User: Which surface does this antibody Fv cover on its target, a carrier domain-containing protein from Alphaproteobacteria?

Target: MTKDEIRTAIIQEIGEIAPEVDASGVDDGEDLRDALDLDSMDIFNLIAALHQRFDIDIPDRAATQFLTIGSATAWLADHVQES

Starting Fv: VH: DVQLQESGPSLVKPSQTLSLTCSVTGDVGIIMEWSWIRKFPGNRLEYMGYVDSRGDTFYNPSLKSRISITRDTSKNQYYLDLNSVTTEDTATYYCANGTFAYWGQGTLVTVSA VL: DIVLTQSPATLSVTPGNSVSLSCRASQSVDFFLHWYQQKSHESPRLLIKAADILMSGIPSRFSGSGSGTDFTLSINSVETEDFGMYFCQQFNTDHHTFGGGTKLEIK

Folding the sequences together gives this model.
Amino acid sequence: MTKDEIRTAIIQEIGEIAPEVDASGVDDGEDLRDALDLDSMDIFNLIAALHQRFDIDIPDRAATQFLTIGSATAWLADHVQES
Amino acid sequence: DVQLQESGPSLVKPSQTLSLTCSVTGDVGIIMEWSWIRKFPGNRLEYMGYVDSRGDTFYNPSLKSRISITRDTSKNQYYLDLNSVTTEDTATYYCANGTFAYWGQGTLVTVSA
Amino acid sequence: DIVLTQSPATLSVTPGNSVSLSCRASQSVDFFLHWYQQKSHESPRLLIKAADILMSGIPSRFSGSGSGTDFTLSINSVETEDFGMYFCQQFNTDHHTFGGGTKLEIK
């Protein structure tokens, strides 16, 4: 998958977690908790959704990478097997 | 549906190397990290370290000169080697996945002359 | 290393009463803290992930709160199966350190 495809998937999963938000306009470097008023449960629900979508067991130490779209995209691009 | 199982000797002599295997079965998805943890007599837990999917490791600084954590992804097996053991390494040893949702049942290793 | 200090070391409670267990970190761990229960001869069981997220299958009488350096595990109306050891663990650093534990026992 390309980085653009991964980024789109992340934005889609944010929309599933919090249907009232639109993440497509968020800068890749913005903390999702501040930008979209998300809490820790939302971040971990996002991680769980991405686990299922990409079929990877995302470790806890990577959780900080999922606080922004940019770092989450980079982490997944680096760890996702070519399908 | 996921099971982790530790295996290895239950008795090791001082100065030898303690070697344990963690075997993973079930539909786990792609695991990105595996950890080893031990519990001493007296209910103290110590994080020992991890190996990740790229082979990168972290080792507890108190163990760094003695510990090695490795993997064989083709067998879904993860290994702990602890060199130069003493009686103070007597503990129950656990393996766990990177989210700590799955733990093995634990294996008691006694270090005794 | 981040040191986690759990208090009290032992907590005696009559079943039906409620308790709170404390975990204090030597520096901020944000919300990156887990709570575990461990009964005799069992593996640790993850109860609360990331400070306040209740794991599937854990009774709703368990809850977690806090962030930064001060964290609390609360058990409303303690039941006899709740007695055992409780540990916190931080995962803000690669050295995923554990607290020293709180023993919950029958009064």

Reply: The heavy chain covers the loop from D55 to P59 and reaches R61, D78 and H79. The light chain covers a helical patch around F44 and L67, and both chains meet D60. Every structure and binding outcome here comes from computation, not measurement. H: and L: mark the Fv's heavy and light chains, each numbered sequentially, and unprefixed residues are the target's.

User: If the starting design acquires H:G29F and L:D30E, which way does binding move?

Reply: Downward, the prediction says. Originally H:G29 grazes D55 and L:D30 forms a salt bridge with R33. The candidate has no reliable pose, so neither the bulky ring nor the longer acid can be singled out.

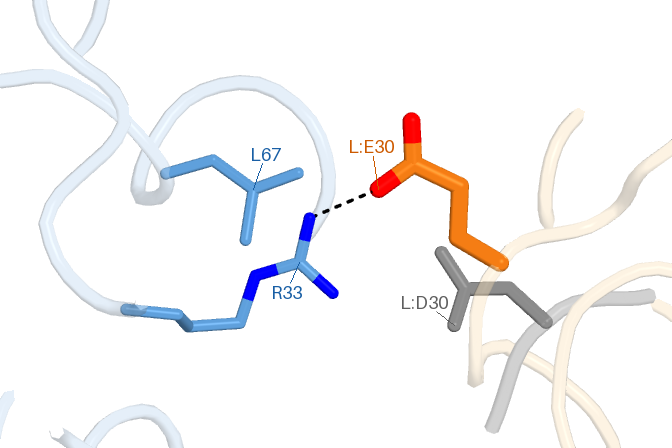
L:D30E is shown near R33 and L67, with the old side chain gray, the new one orange and target residues blue. Only one of the repeated predictions is pictured each time, with dashes for its possible hydrogen bonds; the description keeps to bonds found in a majority of the models.

User: Evaluate the effect of H:F100P with L:H34P on affinity.

Reply: Predicted affinity decreases sharply, and the pose is uncertain. H:F100 in CDR-H3 only brushes D60, but L:H34 in CDR-L1 hydrogen-bonds to it. Proline cannot donate that bond, and either proline may distort the backbone.

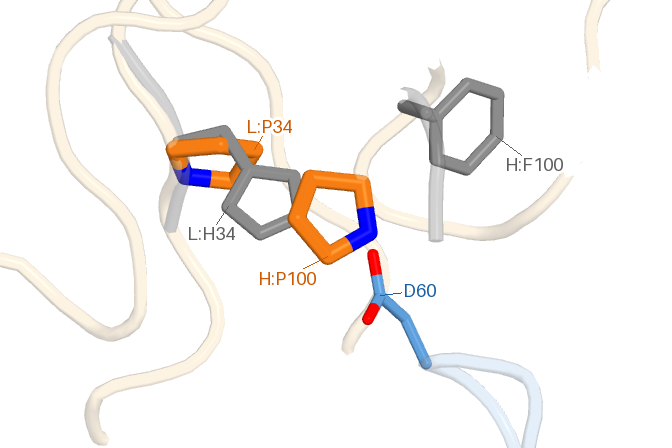
H:F100P and L:H34P are shown near D60, with the candidate laid onto the earlier pose.

User: Does the candidate with L:F31L and L:H34E show enhanced affinity?

Reply: No, predicted affinity is greatly diminished. L:F31 lies against R33, S40, F44 and L67, while L:H34 bonds to D60. Glutamate could repel that aspartate, though without a dependable pose this remains an inference.

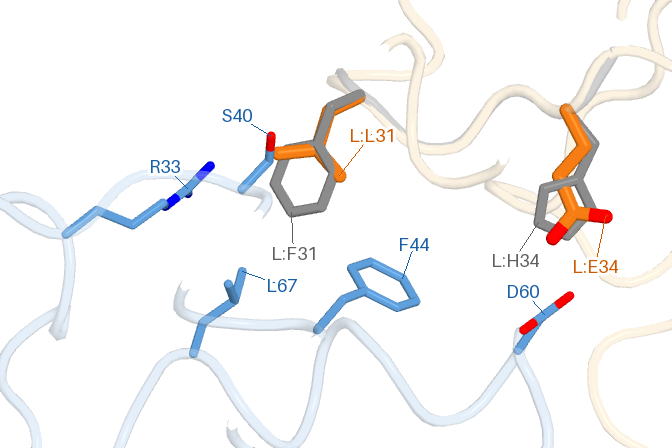
L:F31L and L:H34E are laid onto the earlier pose beside R33, S40, F44, D60 and L67.

User: Is L:F31G with L:A50K deleterious to binding?

Reply: Yes, severely so in the prediction, which settles on no clear pose. Both original residues touch F44. Glycine removes a side chain there, while lysine may crowd a long, charged group into an alanine's space in CDR-L2.

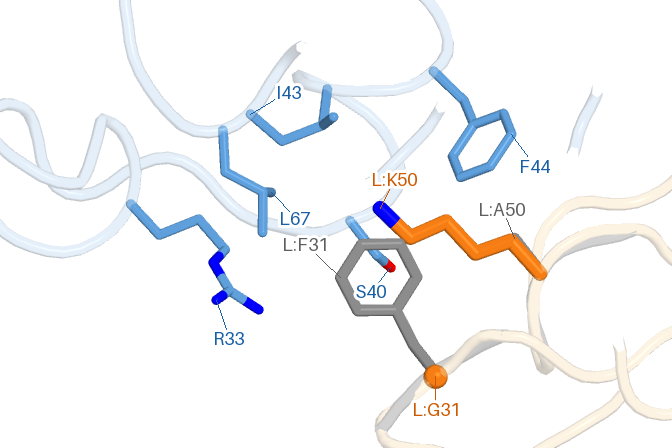
L:A50K and L:F31G are laid onto the earlier pose beside R33, S40, I43, F44 and L67.

User: How do H:I30R and H:A101D affect recognition of the target?

Reply: Predicted recognition improves, making this the incumbent, the design that later swaps build on. In CDR-H1, H:R30 keeps isoleucine's packing on I56 and backbone bond to D57. It trades a backbone bond to D55 for a salt bridge and adds hydrogen bonds to H51, although H:N97 loses its bond to D57. A positive charge plausibly suits this acidic loop, but H:A101D, with no steady target contact, could contribute indirectly.

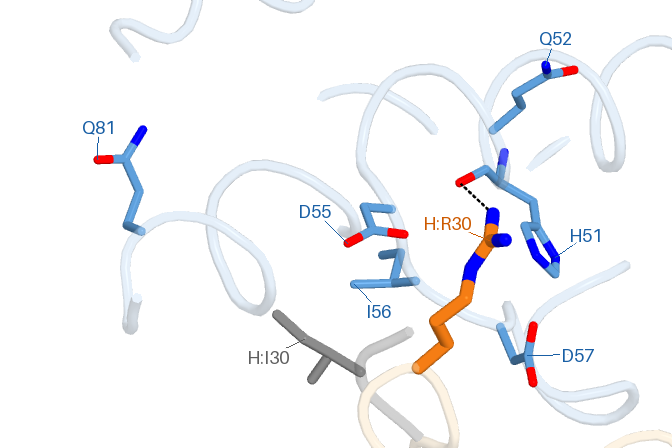
H:I30R is shown with H51, D55, I56 and D57.

User: How does the candidate with H:Y50N and L:H34R compare with the incumbent?

Reply: It falls far short in predicted affinity and has no trustworthy pose. The swaps remove the tyrosine resting against R61 and the histidine bonded to D60. Arginine complements D60 in charge but may be too long for the space.

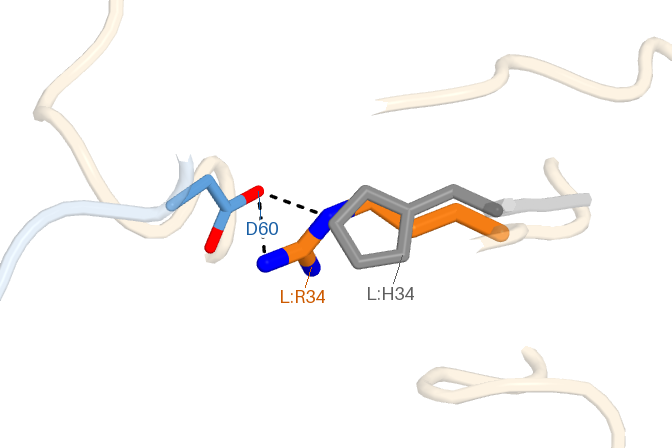
L:H34R is shown beside D60.

User: If the incumbent acquires H:I31P and H:D56S, which way does binding move?

Reply: Upward, by prediction, and both swaps carry forward. H:31 barely reaches D57 before or after, and H:56 has no steady contact. Elsewhere, H:T99 gains packing on D60, H:R30 trades its backbone bond to D57 for packing, and some packing on D55 and I56 goes. Proline might stiffen CDR-H1, but the contacts do not explain the gain.

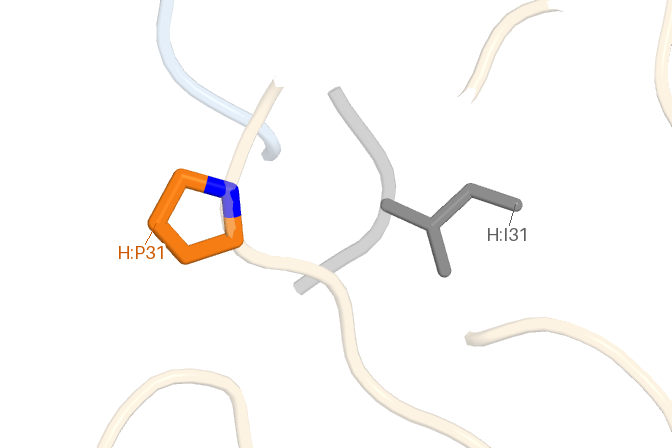
H:I31P is shown with the old binder laid onto the new pose and no target residue close enough to draw.

User: Evaluate the effect of L:F31I with L:D52N on affinity.

Reply: Predicted affinity increases, so this becomes the incumbent. Where phenylalanine spans R33, S40, I43, F44 and L67, L:I31 touches just S40, and L:N52 gives up aspartate's hydrogen bond to S40. Meanwhile L:F32 gains contact with F44. The smaller neighbour may let that ring settle, or shedding an acid may suit this acidic target; the swaps are not separated.

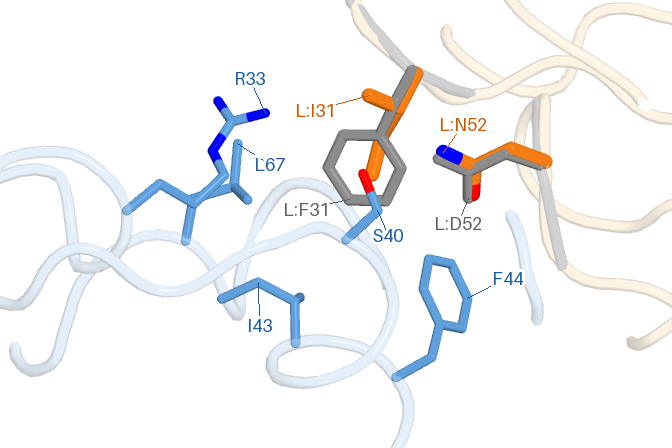
L:F31I and L:D52N are shown with R33, S40, I43, F44 and L67.

User: Does the candidate with H:D52Y and L:D30Y show enhanced affinity?

Reply: No, predicted affinity is much diminished, with no credible pose. H:D52 pairs with R61 and L:D30 with R33, and uncharged tyrosines can sustain neither salt bridge.

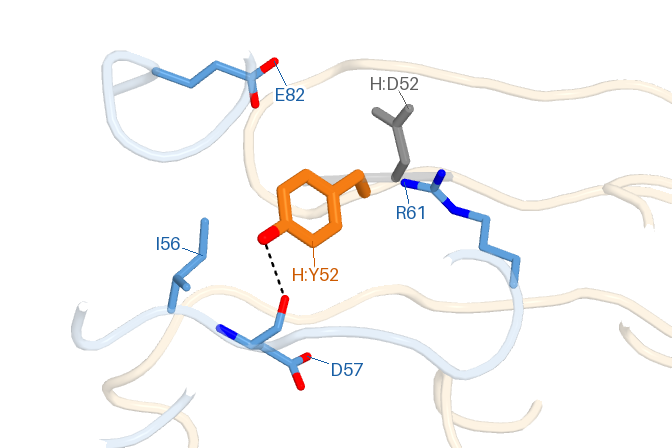
H:D52Y is shown with I56, D57, R61 and E82.

User: Is H:S53Q with L:F32L deleterious to binding?

Reply: Yes, the predicted loss is large. H:Q53 skims H79, as serine does, and also E82. L:L32 keeps F44 but loses the ring's reach to A63, T64 and L67, suggesting that this patch needs a broad side chain. The salt bridge from H:R30 to D55 also disappears.

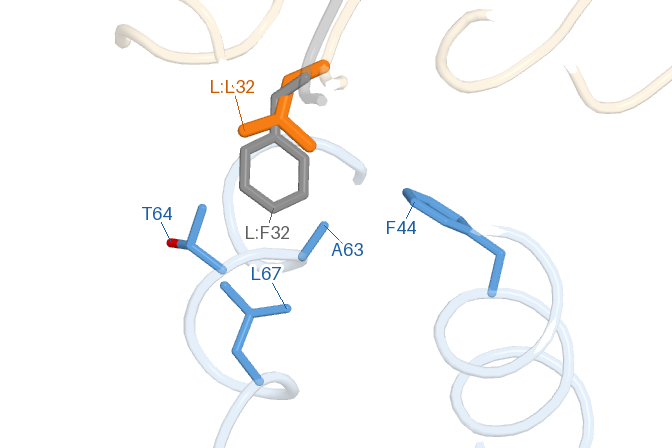
L:F32L is shown with F44, A63, T64 and L67.

User: How do H:G98I and L:F91K affect recognition?

Reply: Predicted recognition suffers badly. In CDR-L3, L:K91 gains a salt bridge with D60 but abandons phenylalanine's contact with F44. In CDR-H3, H:I98 loses glycine's backbone bond to D60. The new charge pair apparently cannot make up for such losses.

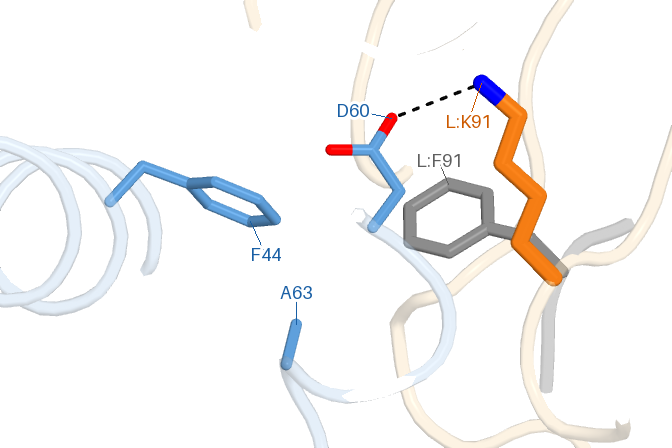
L:F91K is shown with F44, D60 and A63.

User: How does the candidate with H:T99D and L:F91L compare with the incumbent?

Reply: It falls far below in predicted affinity. H:D99 keeps threonine's packing on D60 and bonds to its backbone, but brings like charges together. L:L91 touches D60 and R61 while losing F44, as does L:F32. Repulsion and poorer cover of F44 may both matter.

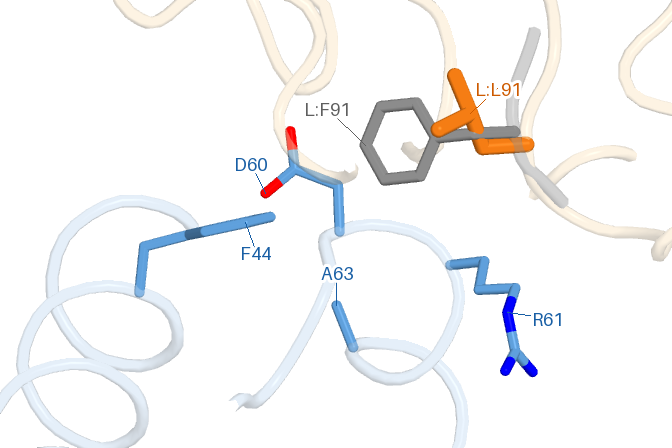
L:F91L is shown with F44, D60, R61 and A63.

User: If the incumbent acquires H:D52E and H:G98N, which way does binding move?

Reply: Steeply downward, by prediction. Yet H:E52 keeps the salt bridge with R61, and H:N98 keeps the backbone bond to D60 while adding contact with P59. H:R30 leaves I56 and H:E33 loses a backbone bond to D57, hinting at crowding, but the contacts hardly explain so large a drop.

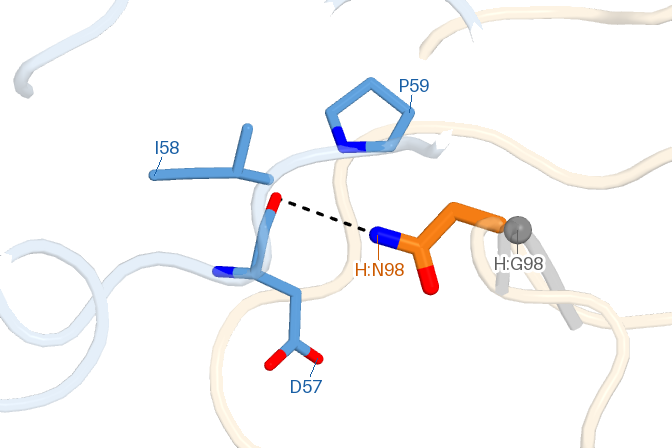
H:G98N is shown with D57, I58 and P59.

User: Evaluate the effect of H:R30K with H:T99R on affinity.

Reply: There is no discernible effect on predicted affinity, and the incumbent stays. Lysine preserves the D55 salt bridge and I56 packing, so either long, positive side chain seems to serve. H:R99 still lies against D60 and adds a salt bridge with D57, without net benefit.

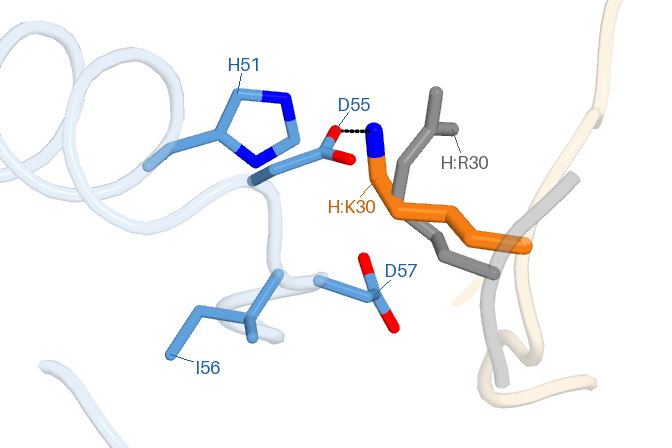
H:R30K is shown with H51, D55, I56 and D57.

User: Does the candidate with H:W34I and H:F100Y show enhanced affinity?

Reply: No, predicted affinity is diminished. H:34 has no steady target contact either way, and either ring at H:100 only grazes D60. H:M32 loses D57 and L:F32 loses F44, so the swaps may disturb support for the binding loops.

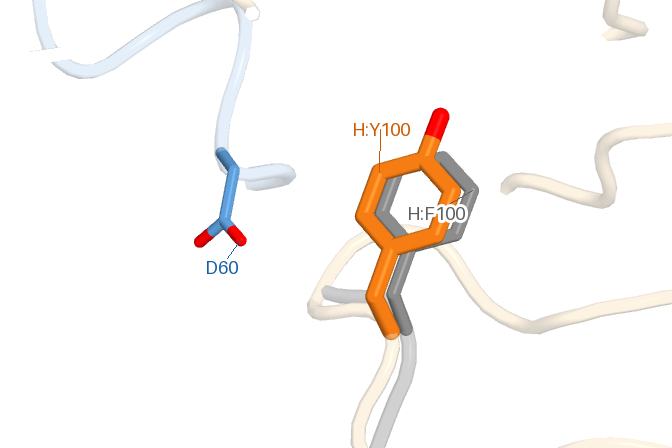
H:F100Y is shown beside D60.

User: Is H:P31H with H:R54N deleterious to binding?

Reply: Yes, it is predicted to be. H:31 remains barely in touch with D57. In CDR-H2, however, H:R54 bridges to D78 and E82 and hydrogen-bonds to H79, and the shorter, neutral asparagine keeps none of this. That seems the likelier cause.

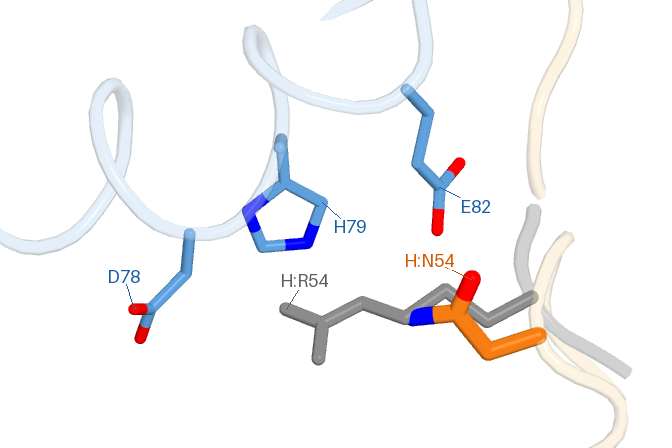
H:R54N is shown with D78, H79 and E82.

User: How do L:F91Y and L:D94E affect recognition?

Reply: Predicted recognition suffers greatly. L:Y91 retains D60 but loses F44, and L:E94 loses aspartate's faint touch on R61. The pose shifts, and H:R54 gives up its bonds to D78 and H79. Even an added hydroxyl may fit poorly at L:91.

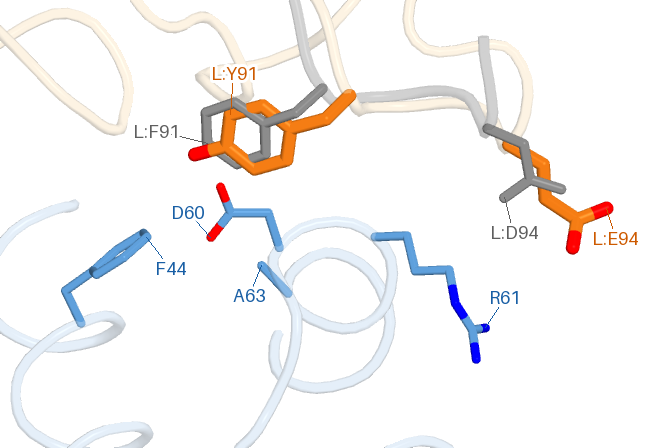
L:F91Y and L:D94E are shown with F44, D60, R61 and A63.

User: How does the candidate with H:T99P and H:F100I compare with the incumbent?

Reply: It falls well short in predicted affinity. Threonine's packing on D60 fades to a graze, and H:I100 makes no steady contact. H:G98 also loses its backbone bond to D60, suggesting that CDR-H3 changes shape.

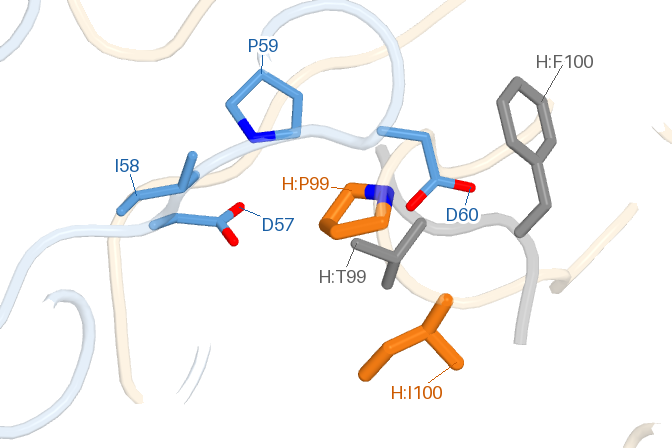
H:T99P and H:F100I are shown with D57, I58, P59 and D60.

User: Which design is best overall?

Reply: The incumbent, carrying H:I30R, H:I31P, H:D56S, H:A101D, L:F31I and L:D52N. Its modelled interface is confident, and its predicted binding is far better than the start's.

Final Fv: VH: DVQLQESGPSLVKPSQTLSLTCSVTGDVGRPMEWSWIRKFPGNRLEYMGYVDSRGSTFYNPSLKSRISITRDTSKNQYYLDLNSVTTEDTATYYCANGTFDYWGQGTLVTVSA VL: DIVLTQSPATLSVTPGNSVSLSCRASQSVDIFLHWYQQKSHESPRLLIKAANILMSGIPSRFSGSGSGTDFTLSINSVETEDFGMYFCQQFNTDHHTFGGGTKLEIK

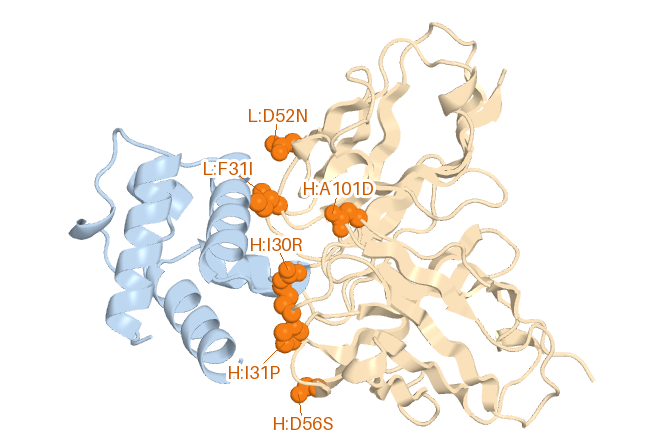
The final complex is shown with the target pale blue, the binder pale orange and changed side chains as orange spheres.

User: What does this target want from a binder?

Reply: The predictions favor charge matching around a hydrophobic patch, though paired swaps leave individual credit uncertain. The acidic sites suit arginine or lysine at H:30, facing D55, and arginine at H:54, facing D78 and E82. R61 suits H:E33, H:D52 and the ring of H:Y50, while R33 suits L:D30.

Around F44, they favor phenylalanine at L:32 and L:91, supported by L:A50 and L:I53, with isoleucine acceptable at L:31. At D60, they favor the hydrogen bond from L:H34 and the backbone bond from a glycine at H:98.

They argue against uncovering F44, placing acids beside D60, lengthening the aspartates that meet the target's arginines, and putting proline in CDR-H3. An extra salt bridge does not by itself ensure better predicted binding.